The target is a DUF6818 domain-containing protein from Phytophthora.

Target sequence: MTDIDSVLLLVEKMLPLGKGEWERLAVSFNANRHHGAPEREYDSFCRKFKVLYSTRKPTGMPDLPPHIKRAKKTKQATDDKANVIELGDVDDDDHSGASPDF

Starting minibinder: SMISILERMIRLARKSGNSKFYRAVRFIRRLLRFARQGSKGERKFYRKQIKKILKRLMKKAKSNKKFRKLLKELFKELIKAQ

Here is the predicted structure of the unmutated complex.
């Protein structure tokens, strides 16, 4: 399993939205690294993920590489998770409770 | 089946144009897929997250009888499958 595959697996399962969640992801990755491999800071994982999901389809290619499609799908899931959290936050606002969202 | 209920909820959300509901149900579908493919511990974790989301959606769907009915059906199936 490549480093890219390992990072994507963790991001897919954790769906980190902020620094704290990225730090926990980094702890998990570093805990399972090969003996002697250097530890990585949380921001390297965050930047790597951003590079992957931000990749544009190259001119002349019919499809994006599978790991890029995987990263874009995972980014969509993190956005969907944020949407769910925002729904919970709105529940505590009684004066906005007349919202026609549902 | 939970998949069947989720597909009905997705269709209803698309028909109503409710993107917040659609995205929430899409997220539940993802969690269910990971739960089915995961270890016993992962299954428990993802099912717990689905329960939390369903409770939030029930509060948000106060005025939508069809969404509430489907949410209740999904919650019953989730409890039954534990």
């Amino acid at each position: 399993m490549t480093d890219i595959d390992s990072v994507l697996l963790l991001v897919e399962k954790m769906l980190p939205l902020g620094k704290g969640e990225w730090e926990r992801l980094a702890v998990s990755f570093n805990a399972n690294r090969h003996h002697g491999a250097p530890e990585r800071e949380y921001d390297s994982f965050c930047r790597k993920f951003k590079v992957l999901y931000s990749t544009r389809k190259p001119t002349g290619m019919p499809d994006l590489p599978p790991h890029i499609k995987r990263a874009k799908k995972t980014k969509q899931a993190t956005d969907d998770k944020a949407n769910v959290i925002e729904l919970g936050d709105v529940d505590d606002d009684d004066h906005s409770g007349a919202s026609p969202d549902f | 089946s939970m998949i069947s209920i989720l597909e009905r909820m997705i269709r209803l959300a698309r028909k109503s144009g409710n993107s917040k509901f659609y995205r929430a149900v899409r997220f539940i579908r993802r969690l269910l897929r990971f739960a089915r493919q995961g270890s016993k511990g992962e299954r428990k974790f993802y099912r717990k997250q689905i329960k939390k989301i369903l409770k939030r959606l029930m509060k948000k769907a106060k005025s939508n009888k069809k969404f509430r009915k489907l949410l209740k059906e999904l919650f019953k199936e989730l409890i039954k499958a534990q």

All structures and all shifts in binding described here were computed, and none was checked by experiment.

## Variant 1: K55->R

Binder K55, on helix 3, had no lasting contact with the target. Swapping it for arginine left predicted binding about the same. R55 found no steady partner either, so the starting design remained the baseline.

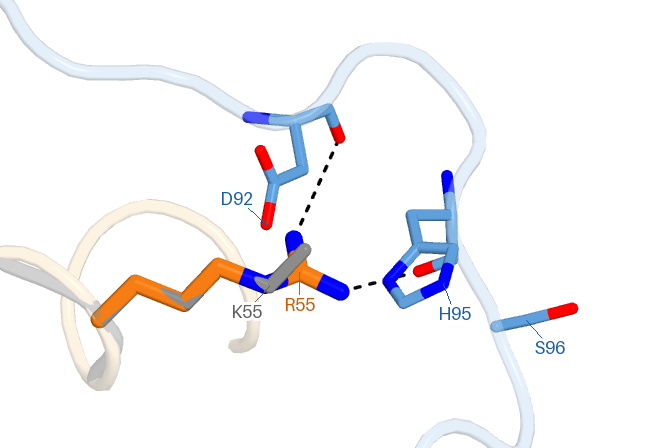
K55->R near target D92, H95 and S96, with the old side chain gray, the new one orange and target residues blue. Here and below, any dashes link polar atoms that lie close in one sampled model; only those that persist from model to model count as bonds in the text.

## Variant 2: K59->R

A turn further along, K59->R replaced a lysine that only grazed target D91. The variant ranked level with the baseline and was not kept. R59 did form a salt bridge with D91, but such pairs may gain little when water competes for both charges.

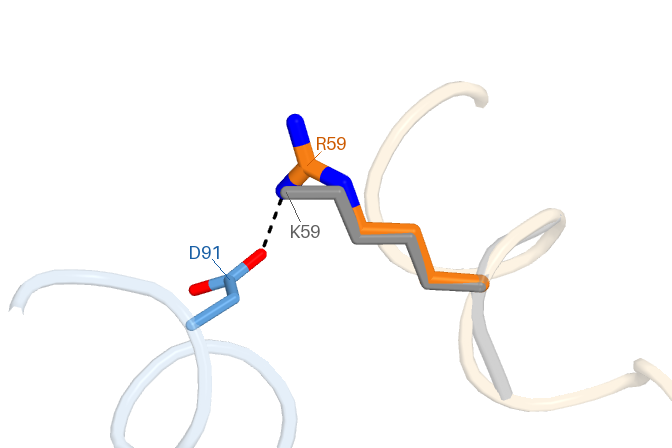
K59->R beside target D91.

## Variant 3: R30->K

On helix 2, binder R30 hydrogen-bonded to the backbone of target E12 and lay against A77. With lysine in its place, predicted affinity was far lower, and the swap was dropped. The binder could no longer be placed reliably. Positive charge alone was apparently insufficient, perhaps because lysine lacks arginine's reach and flat hydrogen-bonding end.

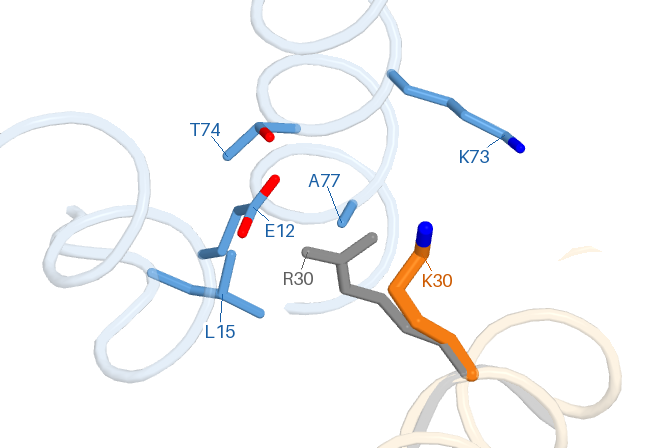
R30->K overlaid on the baseline pose, near target E12, L15 and A77.

## Variant 4: K20->A and F27->I

Both swaps fell on helix 2. Binder K20 made a backbone hydrogen bond to target N83 and touched L87, while binder F27 nestled among target L15, D80, K81 and V84. The pair ranked far worse and was discarded. No dependable complex emerged. A branched isoleucine may fill the ring's space poorly, although the loss of the lysine could also have mattered.

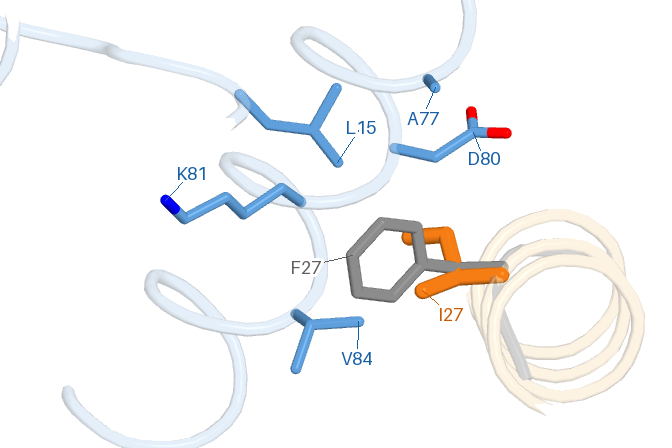
F27->I overlaid on the baseline pose, among target L15, D80, K81 and V84.

## Variant 5: E42->R

E42->R reversed the charge of a helix 3 residue that formed a salt bridge with target K13. By the model, this variant was much less likely to bind, and E42 stayed. The binding mode became uncertain, plausibly because an attraction had turned into repulsion between two positive side chains.

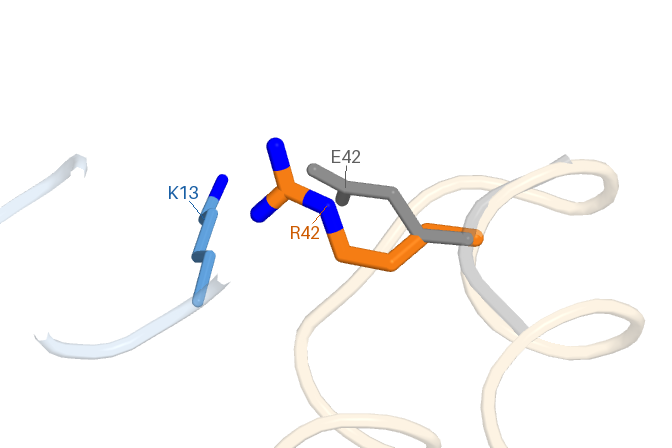
E42->R overlaid on the baseline pose, beside target K13.

## Variant 6: N18->V and R30->T

Binder N18, in a loop, had no regular partner, whereas R30 engaged the target's E12 backbone and A77. With valine and threonine in their places, predicted binding was weaker, and neither swap was kept. The model settled on no clear arrangement. Threonine was probably too short to reach E12, though its effect cannot be separated from that of the loop swap.

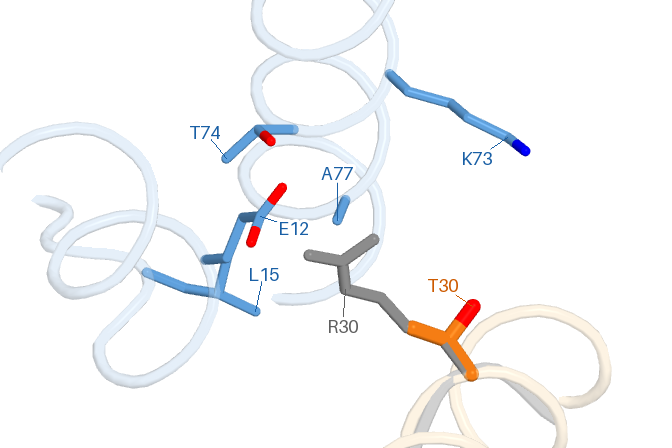
R30->T overlaid on the baseline pose, near target E12, L15 and A77.

## Variant 7: K60->R

At the end of helix 3, binder K60 rested on target L87 and formed a salt bridge with D91. The arginine variant ranked higher and became the baseline. R60 still lay against L87, and it now hydrogen-bonded to that residue's backbone and made a main-chain hydrogen bond with target F102. These bonds seem to have outweighed the loss of both the salt bridge and binder K20's contact with L87.

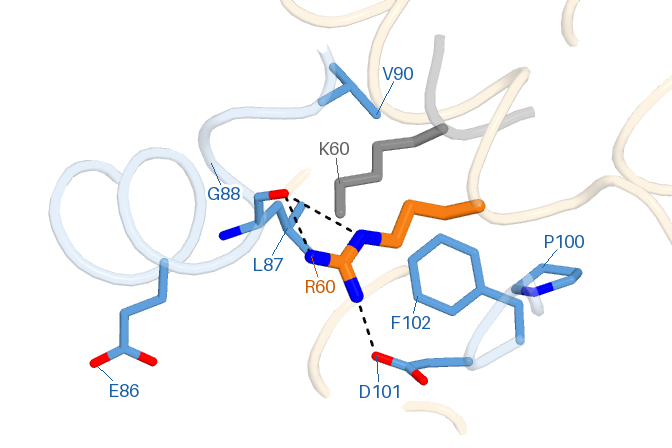
K60->R with target L87, P100, D101 and F102.

## Variant 8: F27->R and R56->D

F27->R put a charge in place of the ring lying among target L15, D80, K81 and V84. R56->D, on helix 3, replaced a hydrogen-bond donor to the V84 backbone. Predicted affinity was much lower, so both were rejected. There was no trustworthy structure to inspect. Arginine may have been unwelcome beside target L15 and K81, or aspartate beside a backbone carbonyl.

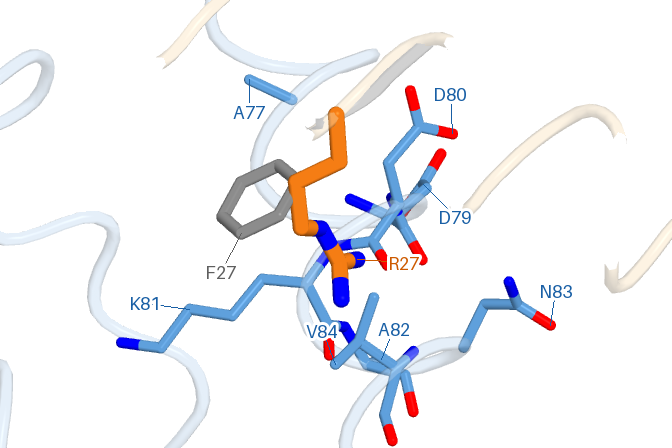
F27->R overlaid on the baseline pose, near target D80, K81 and V84.

## Variant 9: N18->M and F34->M

In the current baseline, binder N18 leaned on target F102, and binder F34, on helix 2, on target E12. Methionine at both positions made no real difference to the ranking and was not adopted. M18 lost its hold on the target, M34 shifted to target K13, and binder K20 regained target L87. The small gains and losses may have cancelled.

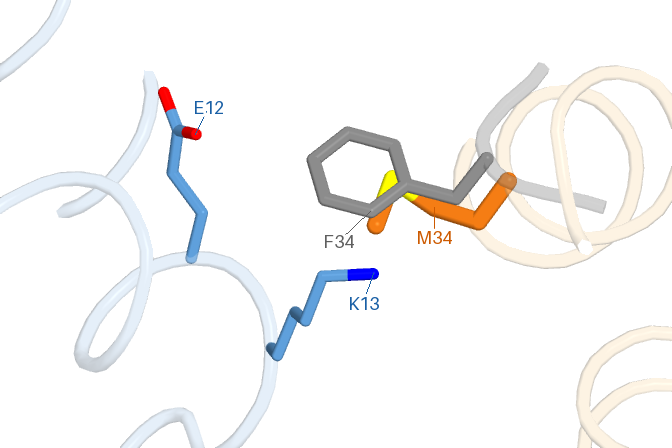
F34->M beside target E12 and K13.

## Variant 10: I53->V and A61->S

Binder I53, on helix 3, sat against target V84, and the binder's loop residue A61 just brushed target F102. With valine and serine there, the design was about as likely to bind, by the model, and the baseline stood. S61 had no persistent contact. V53 still reached V84, and binder R56 now leaned on it too, suggesting that a slightly smaller hydrophobic residue was enough.

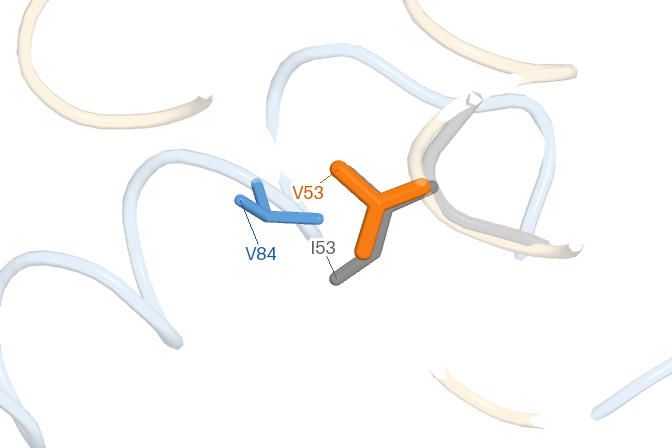
I53->V beside target V84.

## Variant 11: R33->E

R33->E reversed a charge on helix 2, at a position with no stable target contact. Predicted affinity was essentially unchanged, and R33 stayed. E33 was also unengaged, which probably explains the tolerance. Contacts appeared elsewhere, from binder K20, A61 and S63 to target L87, F102 and D101 respectively, without evident benefit.

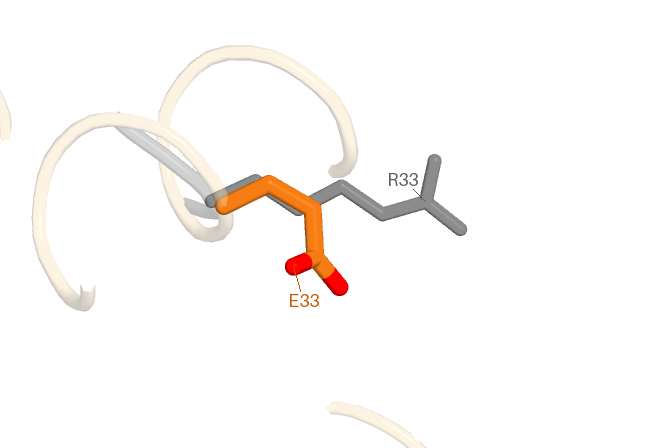
R33->E, with no target residue close enough to draw.

## Variant 12: F27->Y and R30->E

F27->Y added a hydroxyl to the ring lodged among target L15, D80, K81 and V84. R30->E replaced the arginine that touched target A77 and bonded to the E12 backbone. This combination ranked far lower and was set aside. Its position on the target was unresolved. Glutamate was a reasonable suspect, since it cannot donate that hydrogen bond and brings negative charge toward E12, but neither swap was tested alone.

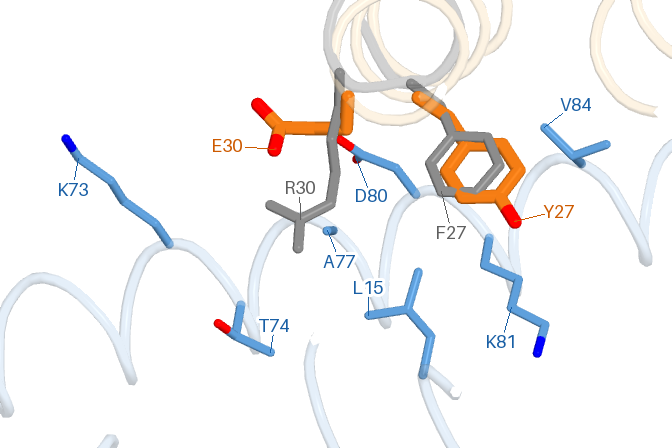
F27->Y and R30->E with target L15, A77, D80, K81 and V84.

## Variant 13: R60->Q

Binder R60 held target L87 through packing and a hydrogen bond, and its main chain bonded to target F102. Glutamine there gave weaker predicted binding, so arginine was retained. Q60 preserved both L87 interactions, and binder K20 touched L87 again, but the F102 bond was gone. That link to the target's tail, the positive charge, or both probably mattered.

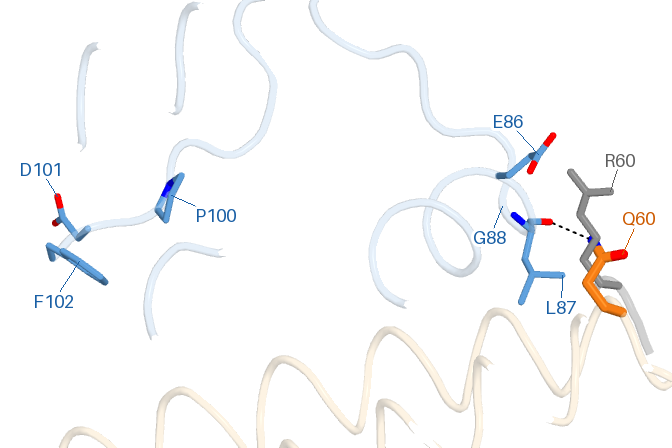
R60->Q with target L87, P100, D101 and F102.

## Variant 14: F27->Y and F45->R

Tyrosine again replaced binder F27 among target L15, D80, K81 and V84, this time alongside F45->R at a helix 3 position with no steady target partner. The variant ranked better, and both swaps entered the baseline. Y27 kept the same neighbours and R45 made no lasting contact, so the contacts do not explain the gain. The site evidently could accept tyrosine, which points toward R30->E as the trouble in variant 12.

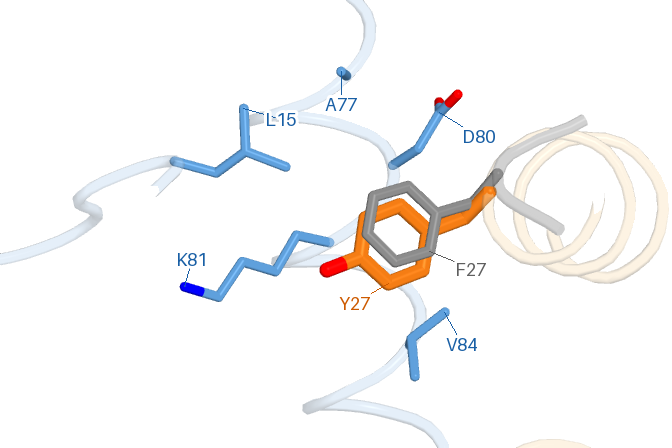
F27->Y among target L15, A77, D80, K81 and V84.

## Variant 15: N18->Y and K55->Y

By now binder N18 hydrogen-bonded to the backbone of target D101 and touched F102, while binder K55 remained free of the target. Tyrosine at both positions made the design less likely to bind, by the model, and neither was carried forward. Neither ring engaged the target. Losing the loop's hold on the target's tail may have been the cost, though a contribution from Y55 cannot be excluded.

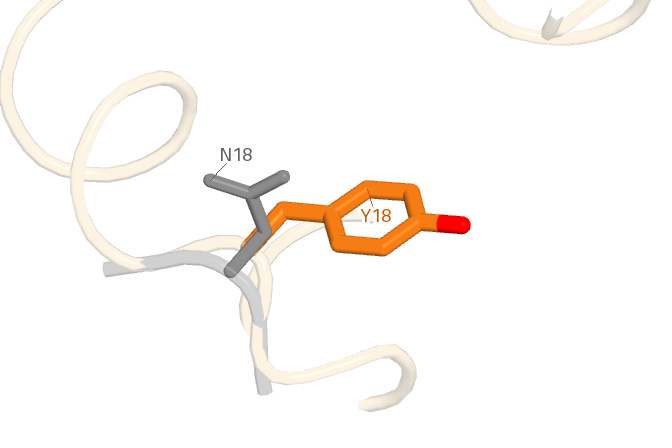
N18->Y, with no target residue near enough to show.

## Variant 16: R30->Y

R30->Y put an aromatic ring where the arginine had bonded to the target's E12 backbone and rested on A77. Predicted affinity was higher, and this became the baseline. Y30 kept both interactions and added packing against target L15. Elsewhere, binder R33 formed a salt bridge with target E12, and binder Y46 bonded to the backbone of target K13. The site seems to suit a long side chain with a flat group and a hydrogen-bond donor, a combination that lysine, threonine and glutamate all lack.

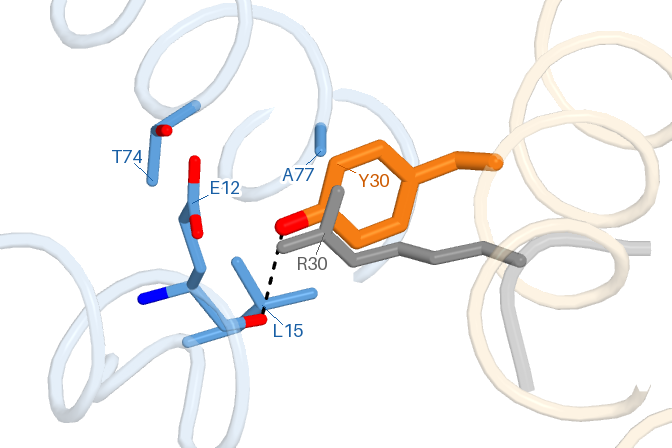
R30->Y with target E12, L15, T74 and A77.

## Variant 17: Y27->H and R56->I

Binder Y27 lay among target L15, D80, K81 and V84, and binder R56 bonded to the V84 backbone. With histidine and isoleucine in their places, predicted binding was stronger, and both were kept. H27 gave up L15 but retained the other neighbours, while I56 traded the hydrogen bond for packing against target L87 and G88. Binder K20 gained a salt bridge with target E86, and binder K62 a main-chain bond with target F102, although binder R33 lost its bridge to E12. A smaller ring may have sufficed with Y30 covering L15, and isoleucine suits a leucine neighbour, but neither swap can be credited alone.

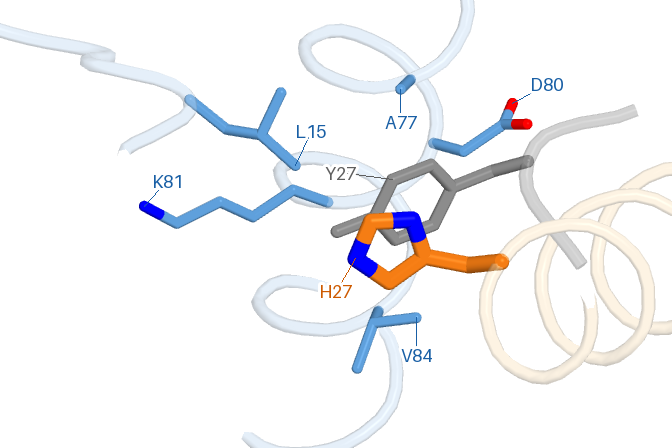
Y27->H among target L15, A77, D80, K81 and V84.

## Variant 18: K20->W and S63->H

Binder K20 now had a backbone hydrogen bond to target N83, a salt bridge with E86, and packing against L87 and P100. The binder's loop residue S63 shared a main-chain bond with target F102. Swapping them for tryptophan and histidine ranked far worse, and the baseline was kept. No convincing complex was found. Tryptophan would forfeit the salt bridge and might crowd the site, while histidine may have disturbed the loop.

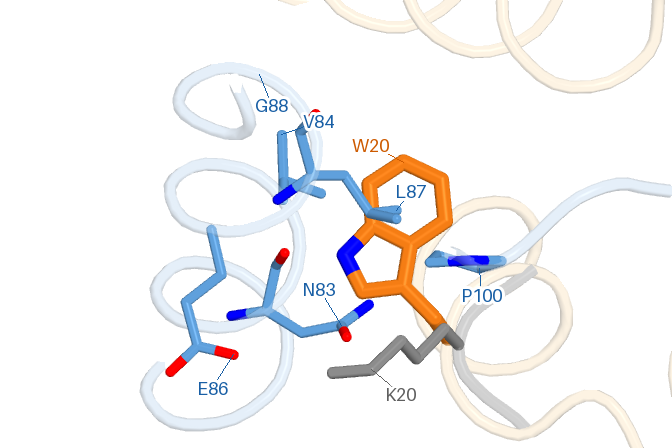
K20->W overlaid on the baseline pose, near target N83, E86, L87 and P100.

## The resulting design and what the target favors

The best design was variant 17, which ranked far higher than the start and had a confidently predicted interface. It carried F27->H (by way of tyrosine), R30->Y, F45->R, R56->I and K60->R.

Final sequence: SMISILERMIRLARKSGNSKFYRAVRHIRYLLRFARQGSKGERKRYRKQIKKILKILMKRAKSNKKFRKLLKELFKELIKAQ

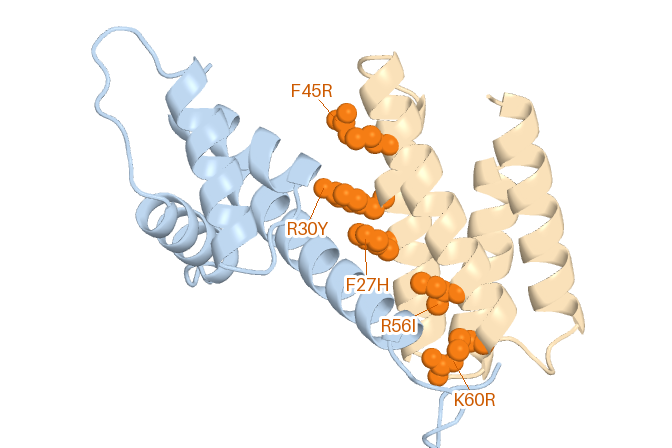
The final complex, with the target pale blue, the binder pale orange and side chains that differ from the start as orange spheres.

The predictions favor an interface carried by binder helices 2 and 3. On helix 2, they favor an aromatic ring at position 27 against target D80, K81 and V84, and tyrosine at 30 to reach the target's E12 backbone while covering L15 and A77. Lysine at binder position 20 suits target E86 and L87. Binder R23 and R26 both paired with target D80, although neither was varied.

On helix 3, the predictions favor an acid at 42 opposite target K13, isoleucine or valine at 53 against target V84, and arginine at 60 against target L87 and the nearby tail. Isoleucine at 56 and arginine at 45 each arrived in a favorable pair, so their separate worth is unknown. The binder's loops, at N18 and from K62 to N64, helped hold target F102 in the final model.

The clearest things to avoid are lysine at binder position 30, arginine at 42 and glutamine at 60. Paired swaps also argue, less directly, against short or acidic residues at 30, nonaromatic residues at 27, and replacing K20. Swaps at the margins, at 33, 55 or 59 alone, left predicted binding about where it was, even when they added a salt bridge.